Student: A tryptophan sits in a loop at this site on the heme utilization carrier protein HutX from Oceanospirillaceae, among residues that are mostly helical. What binder suits such a surface? The starting design is an 80-residue minibinder.

Target: MTTPALPSDQVEPLLKALSQWHYCTVIVLHGGCVFEFKGPFPAGSFSHGYYNLNSHGKGFEGHLNLATIKQVSFQDKPHRGKESYAFVFEDEQGAAIFKVFVGRDTDGKLLDNQVEQFKAIQQHLRVNNSDGTES

Starting binder: QKKKSKEEKEEEKFMKFVEKIQMELAKKGIKDVKSIRKFLKKFMKKNGIAPKSYHDFFFMVLIKKTNPEFMAKVAKKLSQ

This is the structural model for those sequences.
Amino acid sequence: MTTPALPSDQVEPLLKALSQWHYCTVIVLHGGCVFEFKGPFPAGSFSHGYYNLNSHGKGFEGHLNLATIKQVSFQDKPHRGKESYAFVFEDEQGAAIFKVFVGRDTDGKLLDNQVEQFKAIQQHLRVNNSDGTES
Amino acid sequence: QKKKSKEEKEEEKFMKFVEKIQMELAKKGIKDVKSIRKFLKKFMKKNGIAPKSYHDFFFMVLIKKTNPEFMAKVAKKLSQ
């Protein structure tokens, strides 16, 4: 099968680390509608079961209910015919709640540092799954 | 005079450790995920950092190691 998903206890650490992405695309799918937020991934803080995204009034904000985010899968499929990478934050049924795509520069080229980071985090699961047998 | 909350002080301490980890990784030429994980586990044990924080440090280290502005600062400090 494919790379296993990040378990729920790694969701908050990932969200905290994503605050370092100066440009990305966040996709929310609801009721056949697609919402796109482009820019830096916001800083956030945890309180009372929520990870609270705060851009200080300068764009994407929200309150992420960590109890509903059961895993993060890795999407590595072309999007509109272009190479694409996304973290897919999923509910308990495996349905996407939202996605965070690796960002692109002004020429539409993927940000190489974010691609490397996405793949390194993905590789972490393969190594972590064998961590107890690894020498 | 600015008064920092407990959470703000803990975040600053966390990021100071991340910076130190990145400097050590650069100094030792450690770049691959497996070697970074091994170094991080040893670093956390040596510095008395609780194992429950492992993923917080690991993901932040992975993301910041390819940040060009951050790595330029690290290279400059290592040349001193």

Tutor: That tryptophan is the target's W21, and the binder faces the site mainly with its third helix. All the complexes are models, so every binding outcome is a prediction rather than a measurement. Each mutant alters the running best binder, initially the starting design.

Student: What does L62K/N67G do?

Tutor: L62 in helix 3 rests on the target's A120 and I121, while N67, in a loop, grazes target Q117. Computed binding falls sharply, and no reliable pose emerges. A charge probably suits that nonpolar patch poorly, though the glycine may contribute.

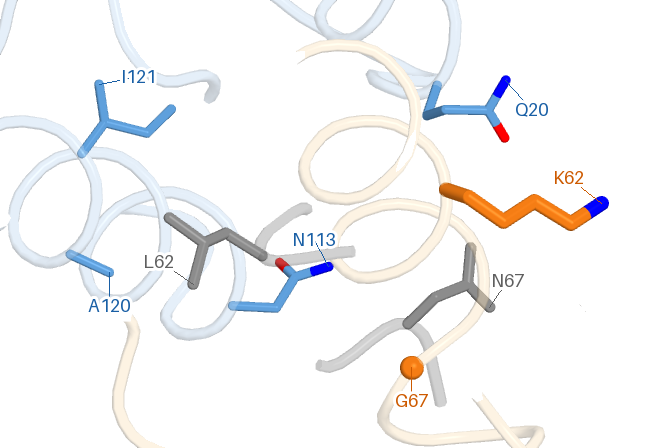
L62K/N67G is overlaid on the earlier pose near target A120 and I121, with old side chains gray, new ones orange and target residues blue. Each close-up shows one of several predicted models, with close polar atoms joined by dashes; the discussion ignores those that don't recur across predictions.

Student: And K38R/L62F?

Tutor: K38 in helix 2 only brushes target E134, and L62 again gives up its place on A120 and I121. Computed binding goes far down, with no dependable pose. Phenylalanine is nonpolar but may be too bulky here, although the two mutations cannot be separated.

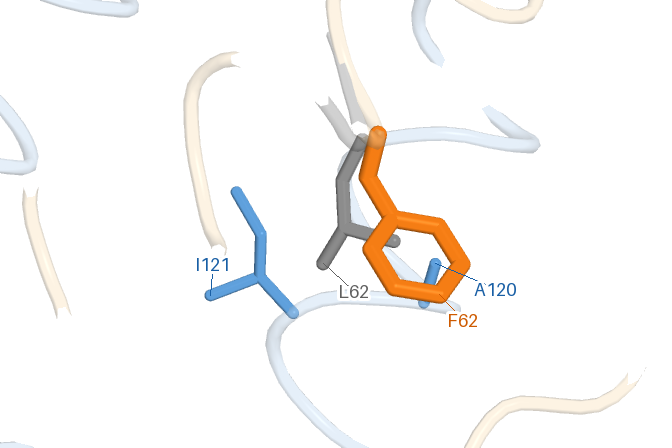
L62F is shown beside target A120 and I121.

Student: How about E11G/H55F?

Tutor: E11 in helix 1 forms a salt bridge with target K16. H55 in helix 3 hydrogen-bonds to target Q10 and lies against Q10 and P13. There is a large drop in computed binding, and the binder's placement becomes uncertain. Neither replacement can make the original polar bond, and glycine may also loosen its helix.

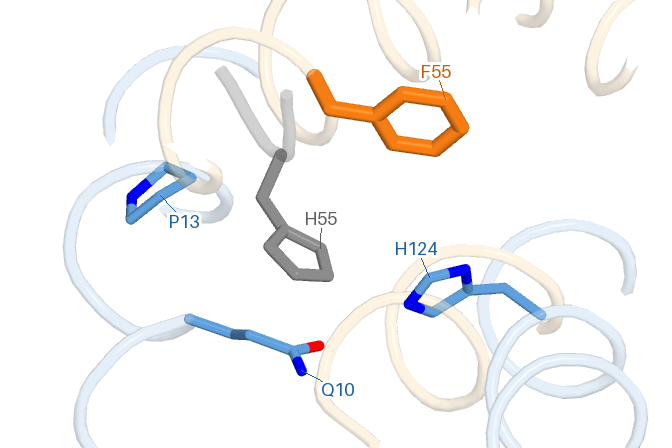
H55F is overlaid on the earlier pose near target Q10, P13 and H124.

Student: What happens with E11L/K34R?

Tutor: E11 has that bridge to K16, and K34 in helix 2 just reaches target E134. Computed binding stays about level, so the starting design remains the running best. L11 has no lasting contact, R34 skims target V127 and D131, and the binder's R37 loses its bridge to E134. Both salt bridges seem dispensable here.

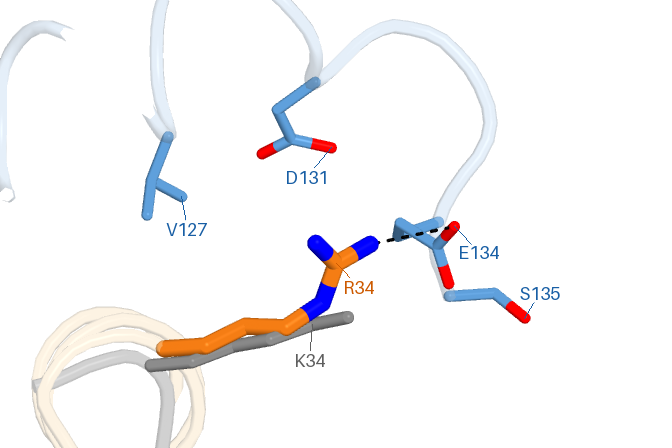
K34R is shown with target V127, D131, E134 and S135.

Student: And E11N/H55T?

Tutor: These again replace the partners of target K16 and of Q10 and P13. Computed binding goes down. N11 scarcely meets K16, while T55 keeps the packing but lacks the hydrogen bond to Q10. Since E11 can be replaced at little cost, the histidine is the likelier loss.

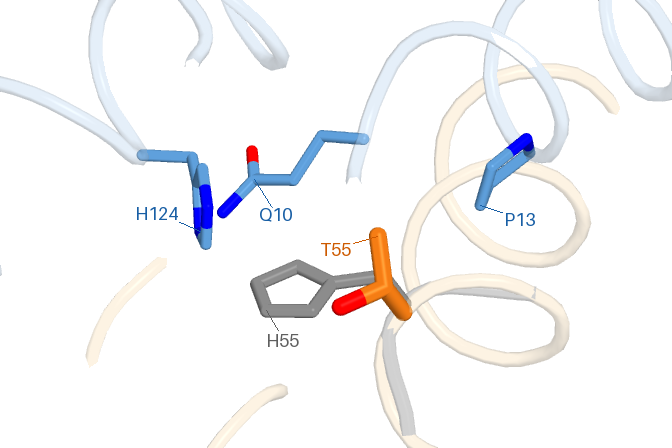
H55T is shown with target Q10, P13 and H124.

Student: What about F59H alone?

Tutor: F59 in helix 3 nestles among target L6, Q10, P13, L14, I121 and H124. Computed binding plunges, leaving no trustworthy pose. This largely nonpolar pocket, which spans two target helices, probably needs a greasier ring than histidine's.

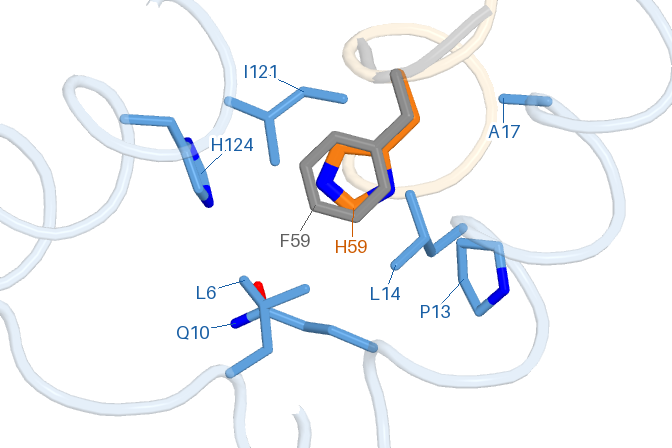
F59H is overlaid on the earlier pose among target L6, Q10, P13, L14, I121 and H124.

Student: And F59N/M60I?

Tutor: F59 fills that pocket, and its neighbor M60 lies across target K16, A17 and Q20. Computed binding is again far lower, without a settled pose. A small, polar asparagine fits the same explanation, while the isoleucine's share is unknown.

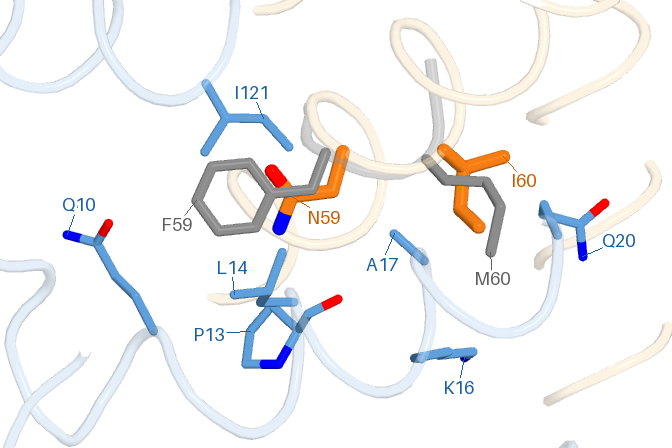
F59N/M60I is overlaid on the earlier pose near target P13, L14, K16, A17, Q20 and I121.

Student: What does D56F do?

Tutor: D56 in helix 3 touches only target P13. Computed binding goes up, and this mutant becomes the running best. F56 spreads over target E12, P13 and K16, although R37 loses its bridge to E134. The ring likely covers the proline and the carbon stems of the charged residues, and it removes a negative charge near E12.

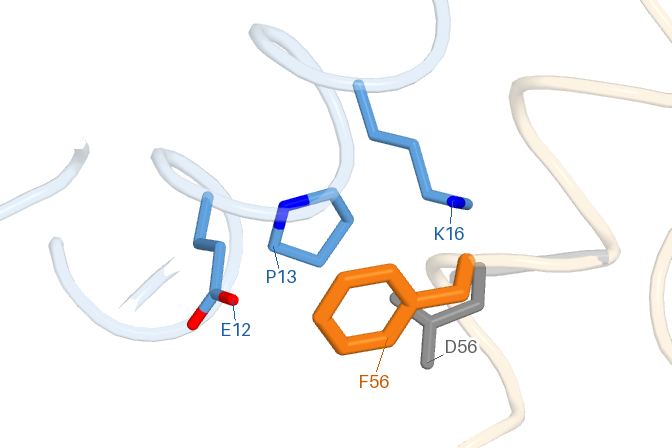
D56F is shown against target E12, P13 and K16.

Student: How does F14I/K34G fare?

Tutor: The binder's F14 in helix 1 leans on target K16, and K34 now rests on V127. Computed binding hardly moves, so neither mutation is kept. I14 makes no persistent contact, and G34 only grazes V127. F56 trades E12 for A17, and the E11 bridge and H55 hydrogen bond disappear. These contacts appear expendable here, so that hydrogen bond alone may not explain the earlier histidine results.

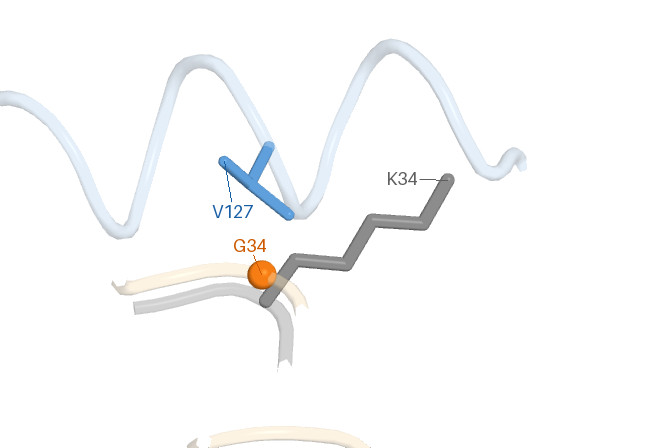
K34G is shown beside target V127.

Student: And K41F/F59E?

Tutor: K41 in helix 2 brushes target T133, and F59 occupies the pocket around L14 and I121. Computed binding drops steeply, and no convincing pose remains. Burying a charge there is probably costly, consistent with the other polar replacements, though K41F is not assessed alone.

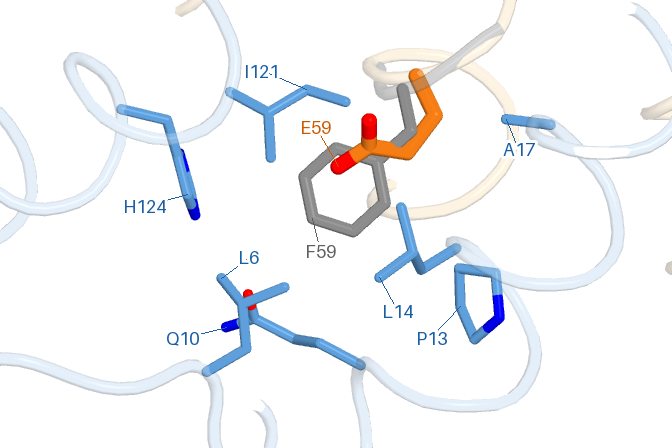
F59E is overlaid on the earlier pose among target L6, Q10, P13, L14, I121 and H124.

Student: What about I63F?

Tutor: I63 in helix 3 contacts target A17, Q20, Q117 and I121, with a backbone hydrogen bond to Q117. Computed binding goes down a long way. F63 keeps all of those and adds L18 and W21, but the binder's F14 and F56 lose K16, and R37 loses V127. In this setting, the larger ring may shift the rest of the interface.

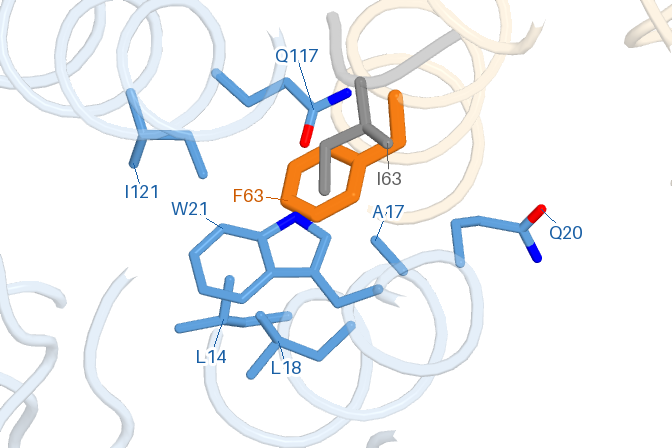
I63F is shown among target A17, L18, Q20, W21, Q117 and I121.

Student: And L62I?

Tutor: L62 sits on target A120 and I121. The result is a large fall in computed binding. I62 touches Q117 and A120 instead, and the binder's T66 gains target N113, while F14 leaves K16 and F56 leaves E12 and P13. Leucine's particular shape seems to matter, which would fit the lysine and phenylalanine mutants too.

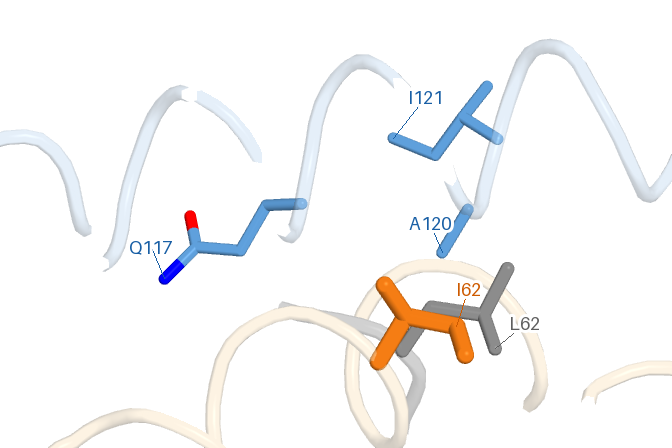
L62I is shown with target Q117, A120 and I121.

Student: What comes of E7D/R37N?

Tutor: E7 in helix 1 has no regular target contact. R37 in helix 2 now lies on target V127 and forms a salt bridge with D131. Computed binding sinks heavily, and the pose is unresolved. Asparagine lacks arginine's reach and charge, a plausible cause, but aspartate could also weaken helix 1.

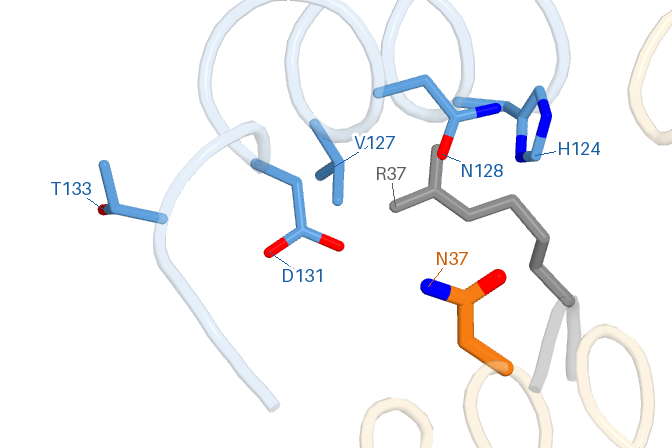
R37N is shown near target H124, V127, N128 and D131.

Student: And E7P by itself?

Tutor: E7 has no stable partner on the target. Computed binding goes down sharply. P7 has none either, yet F14 loses K16 and F56 loses E12 and P13, while T66 gains N113. Contacts at position 7 cannot explain this, but proline may distort the helix.

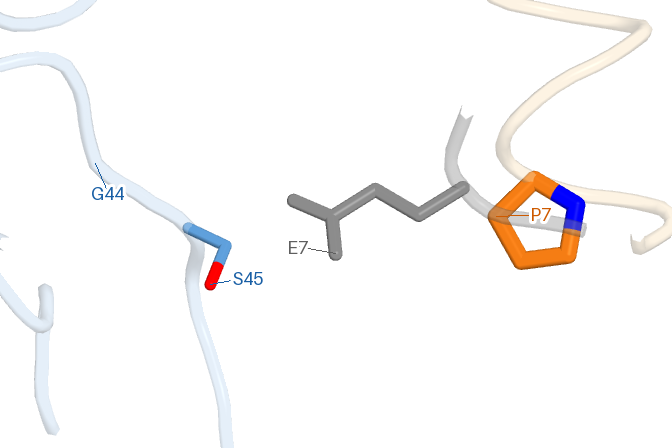
E7P is shown with target G44 and S45.

Student: What does M60Y/K65S do?

Tutor: M60 covers target K16, A17 and Q20. K65, also in helix 3, bridges to target E116 in the starting design but has no steady partner in the running best. Computed binding rises, and both mutations carry forward. Y60 keeps methionine's contacts and adds a backbone hydrogen bond with Q20. S65 stays clear of the target, and the binder's K64 stops packing against Q20. Tyrosine looks the likelier contributor, but this pair cannot establish that.

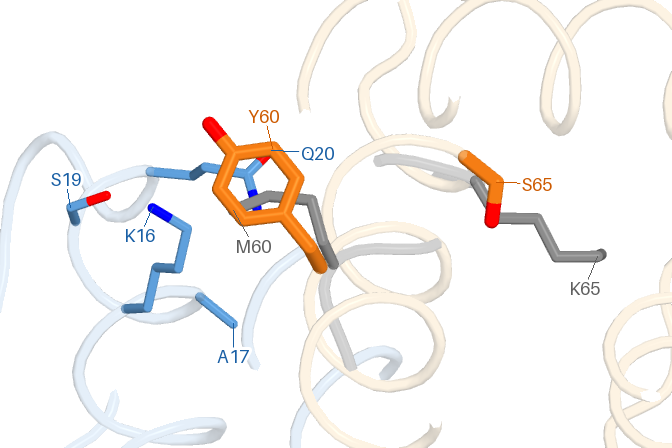
M60Y/K65S is shown near target K16, A17, S19 and Q20.

Student: What about Y60M, with S65 retained?

Tutor: Y60 has that packing on K16, A17 and Q20, plus the hydrogen bond. Computed binding goes far down, so tyrosine stays. M60 holds only A17 and Q20. F14 loses K16 and F56 loses E12 and P13, although the binder's Y54 gains packing and a hydrogen bond with target H124. This isolates tyrosine's value, which probably comes from its broad ring and its bond with Q20.

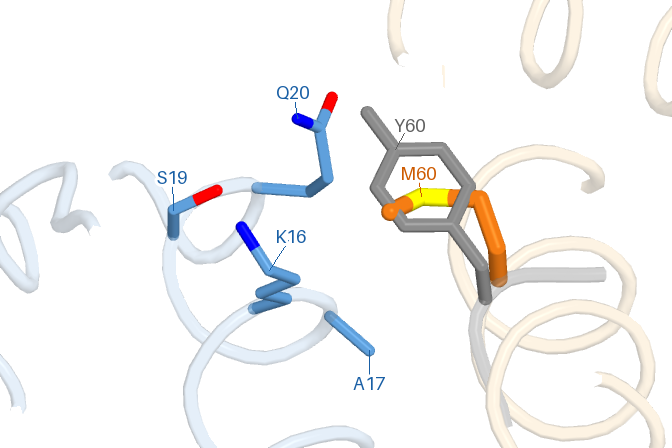
Y60M is shown with target K16, A17, S19 and Q20.

Student: And I63F/S65I?

Tutor: I63 now touches target A17, L18, Q20, W21 and Q117, with its backbone bond to Q117, while S65 has no sustained contact. Computed binding goes up, making this the running best. F63 keeps the bond and exchanges Q20 for I121, which L62 releases. I65 stays off the target, K64 gains a backbone hydrogen bond with Q20, and the binder's P68 meets N113. Since I63F alone does poorly earlier, Y60 or I65 may help accommodate the ring, and neither new mutation can take sole credit.

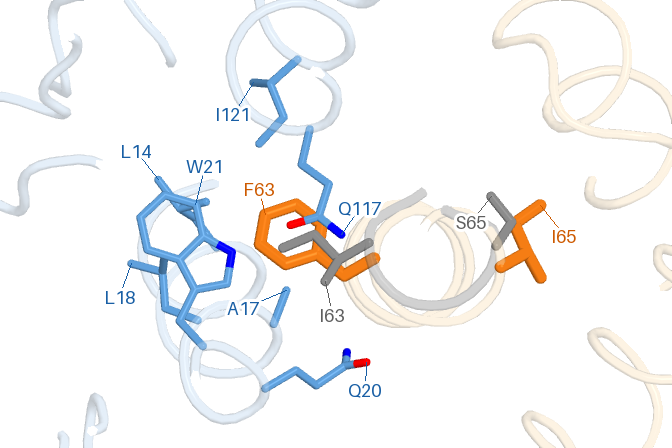
I63F/S65I is shown near target A17, L18, W21, Q117 and I121.

Student: Which design is best overall?

Tutor: That one, carrying D56F/M60Y/I63F/K65I relative to the start. Its computed binding is far higher than the starting design's, and its interface is predicted with confidence.

Final binder: QKKKSKEEKEEEKFMKFVEKIQMELAKKGIKDVKSIRKFLKKFMKKNGIAPKSYHFFFFYVLFKITNPEFMAKVAKKLSQ

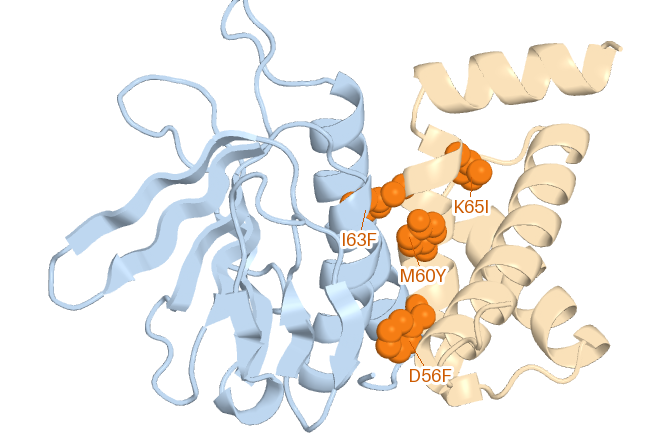
The whole final complex shows the target in pale blue, the binder in pale orange and the side chains changed from the start as orange spheres.

Student: So what does this target want from a binder?

Tutor: The predictions favor a helix with a broad nonpolar, aromatic face. Binder position 59 wants phenylalanine in the pocket around target L14 and I121, and 62 wants leucine beside A120. Phenylalanine suits 56, over P13, and tyrosine suits 60, along K16, A17 and Q20. Phenylalanine at 63, reaching L18 and W21, is favored only alongside Y60 and I65.

At the edges, paired mutations tentatively support keeping H55 by target Q10 and R37 by D131, while binder positions 11, 14 and 34 tolerate some change. The predictions argue against polar or charged side chains at 59, reshaping 62, and proline at 7. They also warn against judging a side chain by its own contacts alone, since gains there can come with losses elsewhere in the interface.